Student: The target is the fourth largest subunit of RNA polymerase II from Pleistophoridae, or one domain of it: MVQNTSHPLTISEAFHHLASQRPRIIKKDVKFRTIFENTYNYCQQHTRVSSTSLMENLRTSLIELGLNEDEVAIVASLFPQSVDEVRLLVDSLGRLDEQTLIKVINKINSVS
The starting minibinder has 64 residues: SELERMIQDTKEDLGALFLLKGIGNDPVARIVLVEINPDYMQKVDDIIAEREARLARLEAELNS
Where do they meet?

Tutor: Three binder helices cover a largely hydrophobic target surface including A14, L18, F32, I35, F36 and Y42. Beside it, the binder's D9, E12 and D13 form salt bridges with the target's R24 and K28 patch. All structures here, and the binding outcomes drawn from them, are computed rather than measured.

Student: Binder L17 rests on target F32. What does L17E do?

Tutor: It is predicted to impair binding greatly. Glutamate still meets F32, but probably pays for shedding water beside a nonpolar ring.

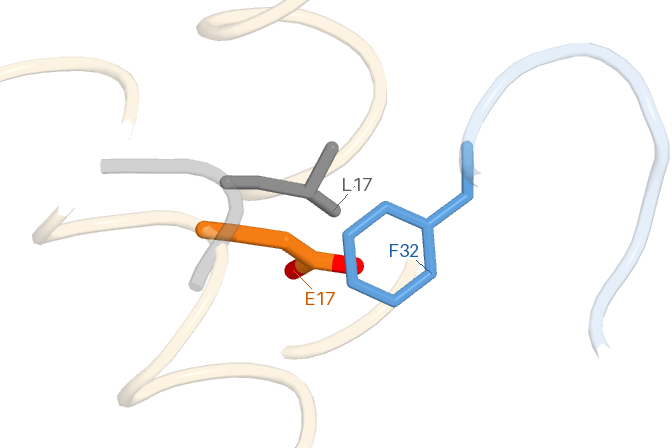
L17E beside target F32, with the old side chain gray, the new one orange and the target blue. These views use one predicted model apiece and draw its polar contacts as dashes; a bond that most other predictions lack is treated as absent in the text.

Student: And L17A+I23L? Besides that F32 contact, I23 touches target A14, L18, T39 and C43.

Tutor: This variant is expected to be a weaker binder. Alanine keeps F32, while L23 loses L18 and T39. Either edit could loosen the packing.

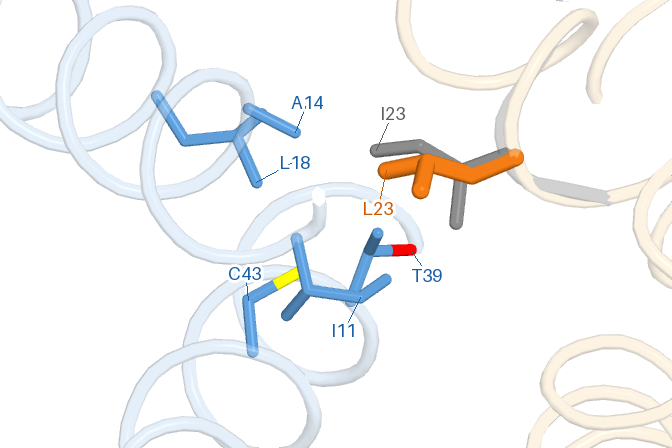
I23L near target A14, L18, T39 and C43, with the old binder laid onto the new pose.

Student: D13 pairs with target R24 and K28 and touches F32, while V32 meets target Y42. What about D13W+V32W?

Tutor: A much weaker binder is expected. No reliable pose emerges, so crowding by the tryptophans is only a guess.

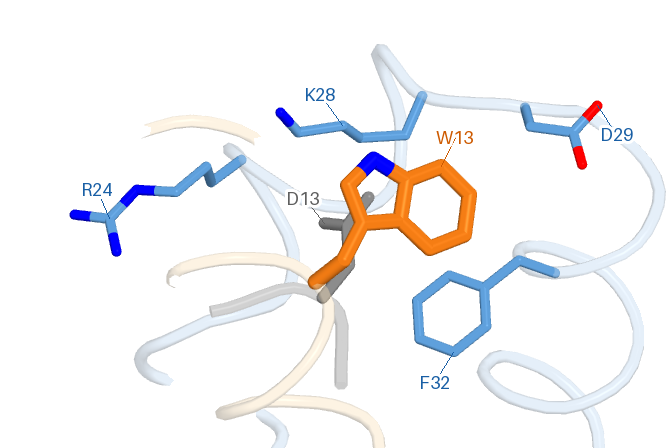
D13W near target R24, K28 and F32.

Student: What of L19F+A29F? L19 lies against target A14, H17 and L18, and A29 against Y42.

Tutor: Predicted binding is about the same, so the baseline stays. Both rings reach target L9, and F29 also finds I11, A14 and C43. However, the pose shifts and binder I23 and L33 lose contacts, perhaps cancelling the gain.

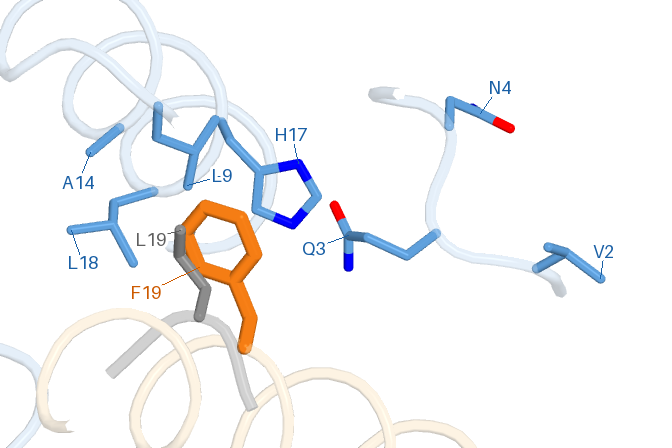
L19F among target L9, A14, H17 and L18.

Student: D13E+A16K+L19S revisits two positions and adds A16, which grazes target I25 and F32. How does it fare?

Tutor: It is predicted to impair binding severely. Without a dependable pose, contacts cannot apportion the blame.

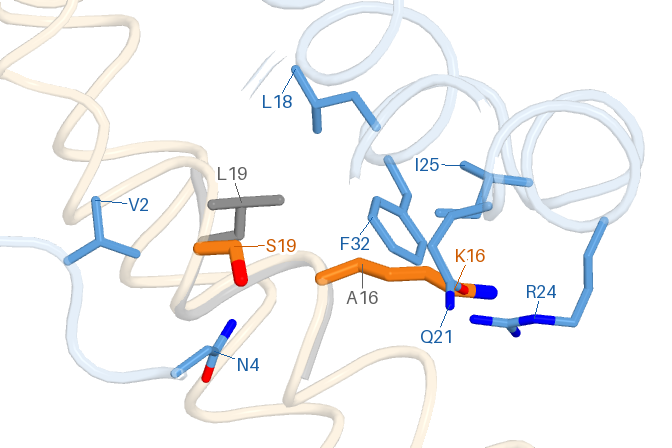
L19S and A16K laid onto the earlier pose, near target L18, Q21, I25 and F32.

Student: And D13E+F18L+R51L? Binder F18 has no steady partner, and R51 pairs with target D29.

Tutor: This is expected to be a far weaker binder, again with no trustworthy pose. Leucine cannot form a salt bridge, which may contribute.

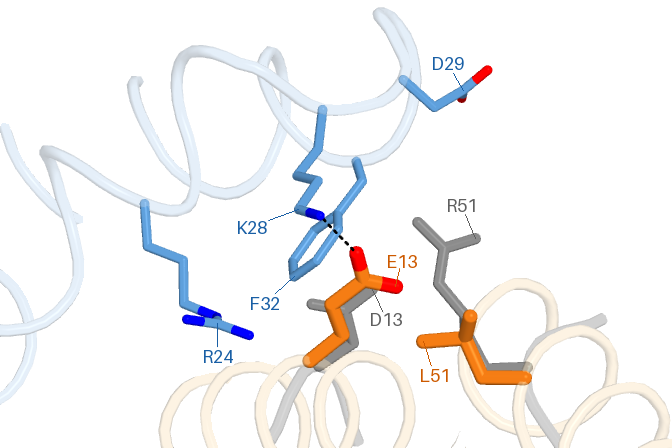
D13E and R51L near target R24, K28 and D29.

Student: What does L19A+A29V do at the contacts around target L18 and Y42?

Tutor: The pair is predicted to impair binding sharply. In a shifted pose, A19 only brushes target H17, and V29 only brushes I11. Lost hydrophobic packing is a likely cause.

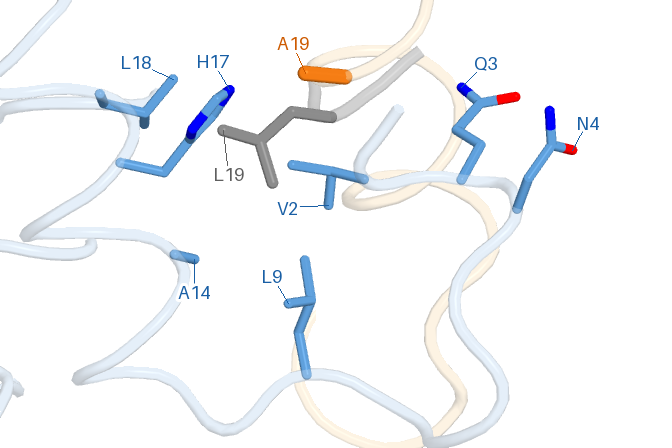
L19A beside target A14, H17 and L18.

Student: What about D13E alone, at target R24 and K28?

Tutor: A far weaker binder is expected. E13 keeps K28, but both it and binder D9 lose their bridges to R24. The charge is unchanged, so the extra methylene probably misplaces the carboxylate.

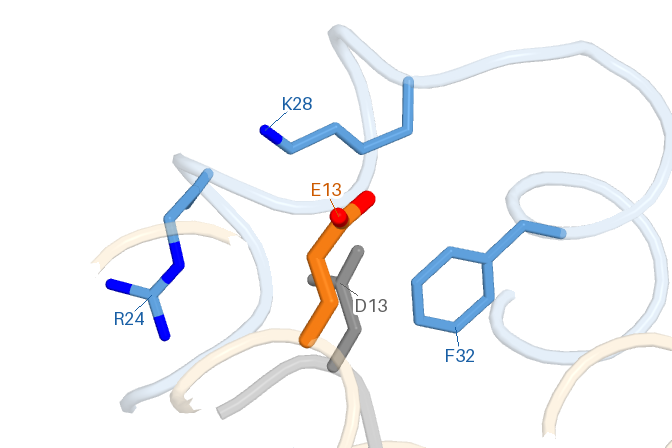
D13E with target R24, K28 and F32.

Student: And L19I+I23M+A29G, where the old residues span target H17, L18 and Y42?

Tutor: Together they are predicted to impair binding. I19 loses target A14, M23 trades L18 for Y42, and G29 has no steady contact. Shape seems to matter as well as hydrophobicity.

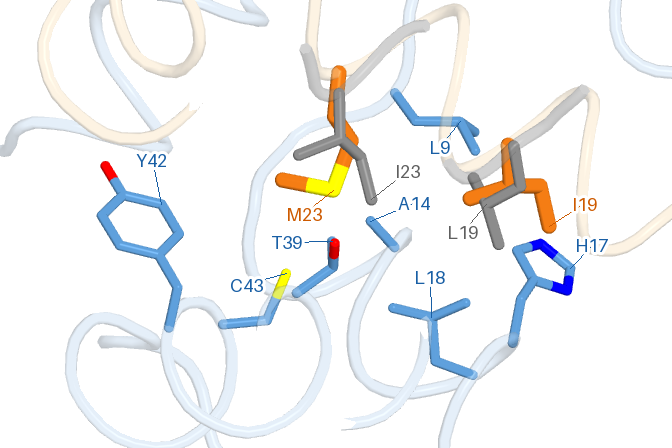
I23M and L19I near target A14, L18 and Y42.

Student: Neither D26, in a binder loop, nor L62, in helix 3, steadily touches the target. What does D26S+L62Y do?

Tutor: It is predicted to improve binding and becomes the baseline. S26 grazes target L9, and Y62 makes no steady contact. The pose shifts, bringing binder P27 onto target P8 and D70, and binder A16 onto I25, though some contacts are lost. Removing the loop's charge may allow this, but neither edit is isolated.

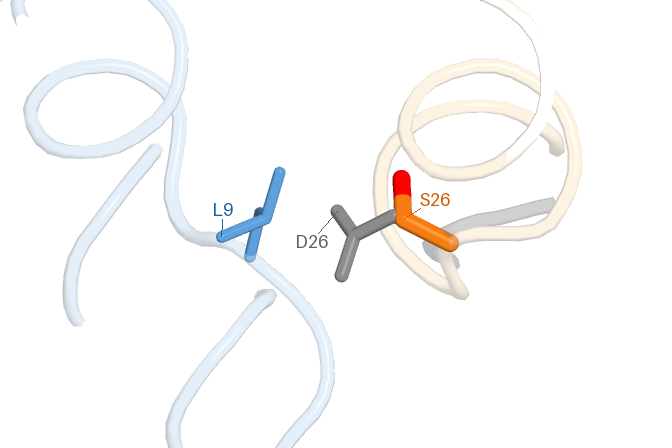
D26S near target L9, with the old binder laid onto the new pose.

Student: Binder L20 now touches target F36 and T39, and binder I36 touches Y42. What about L20I+I36F?

Tutor: The variant is expected to be a weaker binder. I20 keeps both partners and adds target I35, but the new phenylalanine leaves Y42. That loss, or isoleucine's lower helix propensity, may be responsible.

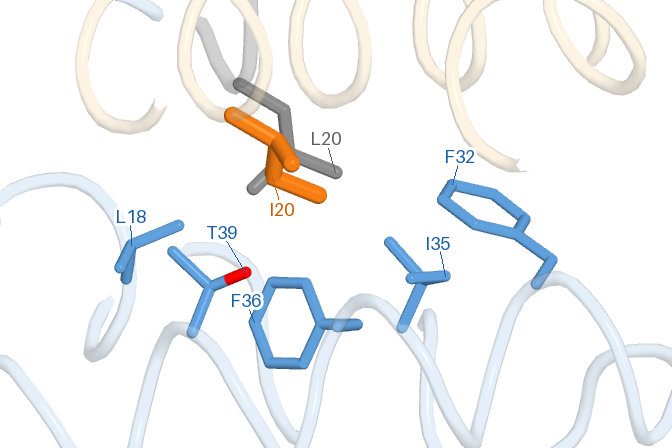
L20I among target I35, F36 and T39.

Student: D9 and D13 both bridge to target R24 and K28. And D9Y+D13M?

Tutor: It is predicted to impair binding heavily. Y9 meets target I26 and M13 meets F32, apparently poor compensation for the lost salt bridges.

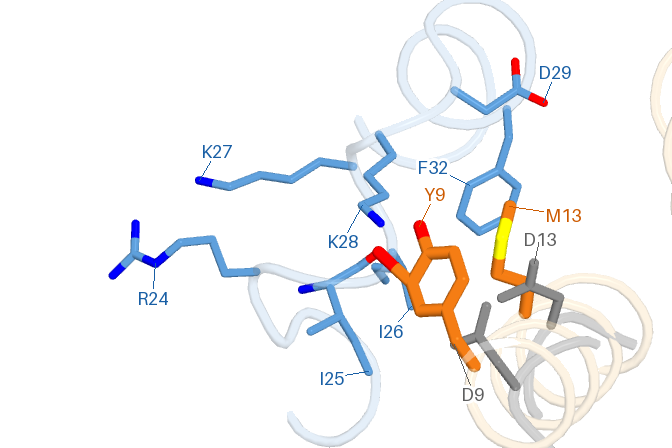
D13M and D9Y near target R24, I26, K28 and F32.

Student: What of E12K+A16V+L19F? E12 pairs with target R24, A16 touches Q21 and I25, and L19 touches H17 and L18.

Tutor: A weaker binder is expected. V16 adds target F32 and F36, and F19 adds L9 and A14, but K12 keeps only a backbone hydrogen bond to R24. Charge repulsion or crowding may outweigh the added packing.

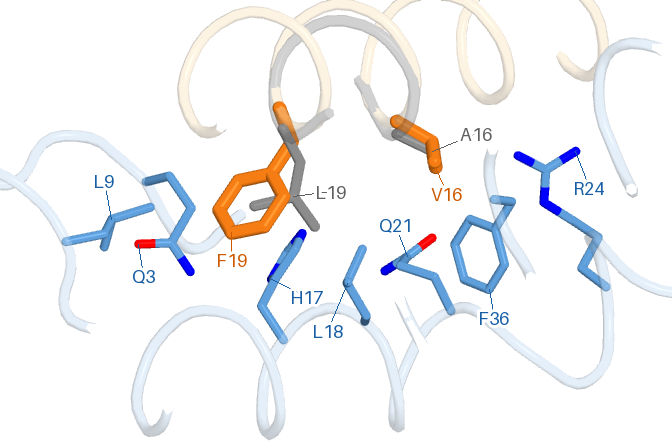
L19F and A16V near target L9, H17, Q21 and F36.

Student: And D13Q+V32Y, at the target's basic patch and Y42?

Tutor: This is expected to be a much weaker binder. Y32 gains a hydrogen bond to target T39, but Q13 forms no salt bridges and binder D9 loses R24, which probably matters more.

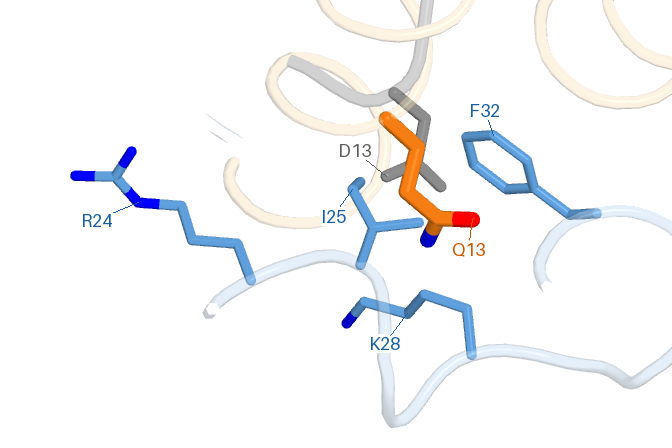
D13Q beside target R24, K28 and F32.

Student: Binder G22 has no steady contact. What does G22K do?

Tutor: The edit is predicted to improve binding and joins the baseline. Lysine lies against target L9, probably through its hydrocarbon stem, and replacing glycine may also steady helix 1.

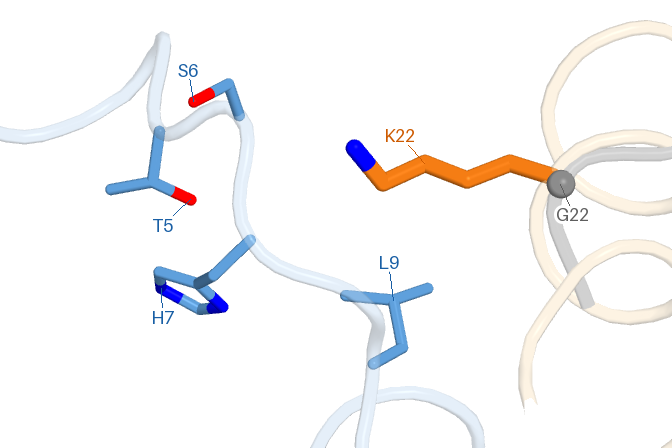
G22K near target H7 and L9.

Student: What about A16V+V34G? A16 touches target I25, while V34 has no steady partner.

Tutor: They are predicted to impair binding greatly. V16 adds target Q21, F32 and F36, so the contacts alone do not explain it. Valine may fit too tightly, or glycine may loosen helix 2.

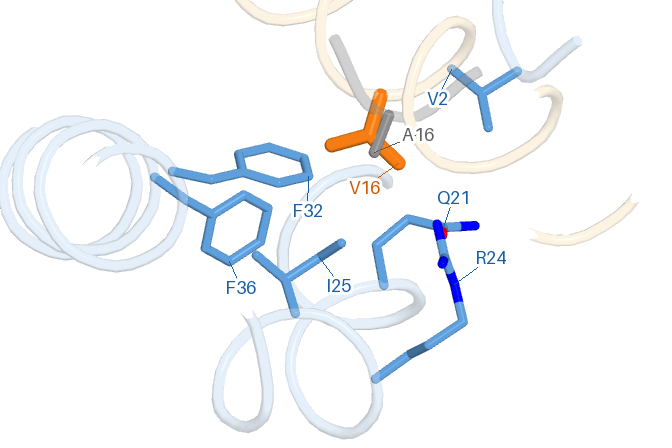
A16V among target Q21, I25, F32 and F36.

Student: And L19D, where leucine rests on target H17 and L18?

Tutor: A far weaker binder is expected. Aspartate exchanges that packing for a hydrogen bond to target Q21, likely leaving nonpolar surface uncovered.

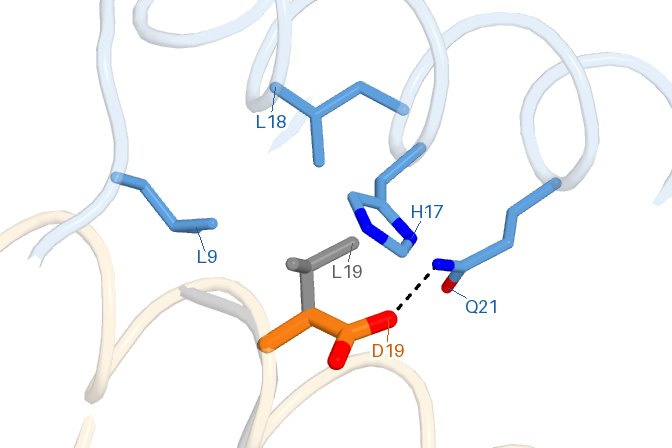
L19D near target H17, L18 and Q21.

Student: Binder A29 and V34 now lack steady contacts, and N37, in a loop, brushes target I35. What does A29F+V34G+N37D do?

Tutor: It is expected to be a stronger binder, and all three edits enter the baseline. F29 nestles against target I11, A14 and C43, D37 meets I35, and G34 stays out of contact. Binder E35 and I36 gain packing too. The ring plausibly fills a hydrophobic hollow, though its share is not isolated. V34G is tolerated here, which casts suspicion on A16V earlier.

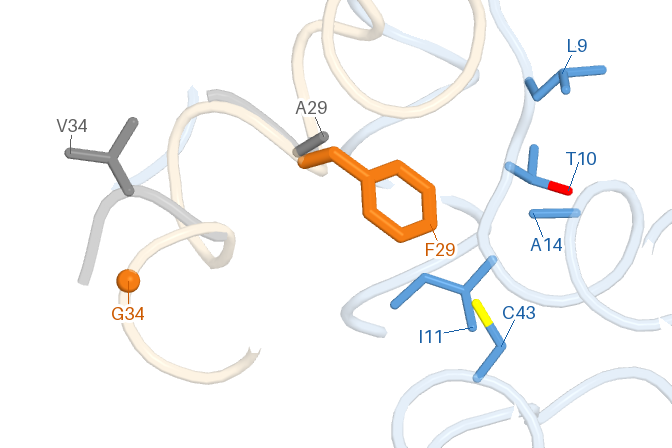
A29F and V34G, with target I11, A14 and C43.

Student: And E12G+D13S+G15Q? E12 bridges to target R24, D13 to R24 and K28, and G15 grazes M1.

Tutor: Predicted binding is essentially unchanged, so the baseline stands. Those bridges vanish, but S13 hydrogen-bonds to target K28, while Q15 hydrogen-bonds to R24 and touches Q21. This neutral network may compensate.

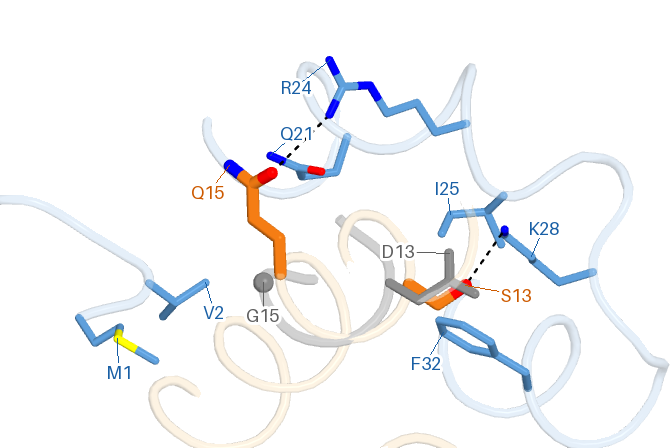
D13S and G15Q near target Q21, R24 and K28.

Student: Which design is best overall?

Tutor: The one carrying G22K+D26S+A29F+V34G+N37D+L62Y, which has a confidently modelled interface and is expected to be a much stronger binder than the start: SELERMIQDTKEDLGALFLLKKIGNSPVFRIVLGEIDPDYMQKVDDIIAEREARLARLEAEYNS

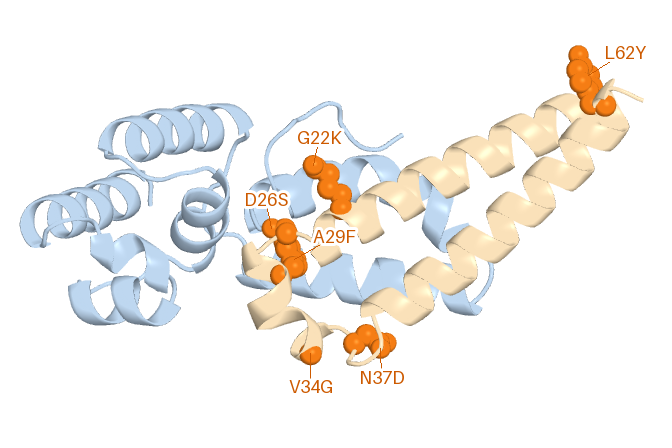
The final complex, with the target pale blue, the binder pale orange and the changed side chains as orange spheres.

Student: What does this target want from a binder?

Tutor: The predictions favor a hydrophobic face on helix 1: L17 on target F32, L19 on H17 and L18, L20 on F36 and T39, and I23 on A14, L18 and T39. They also favor acids at binder positions 9, 12 and 13 facing the target's R24 and K28 patch. Position 13 seems to need a short polar side chain: aspartate, or serine in the company of E12G+G15Q.

Around that core, the favored design puts K22 and a small neutral S26 by target L9, an aromatic F29 against I11, A14 and C43, aliphatic V32 and I36 on Y42, and R51 opposite D29. The predictions argue against acids at binder positions 17 and 19, small residues at 19, longer ones at 13, and probably anything bulkier than alanine at 16. Extra contacts seem to help only when the existing fit largely survives.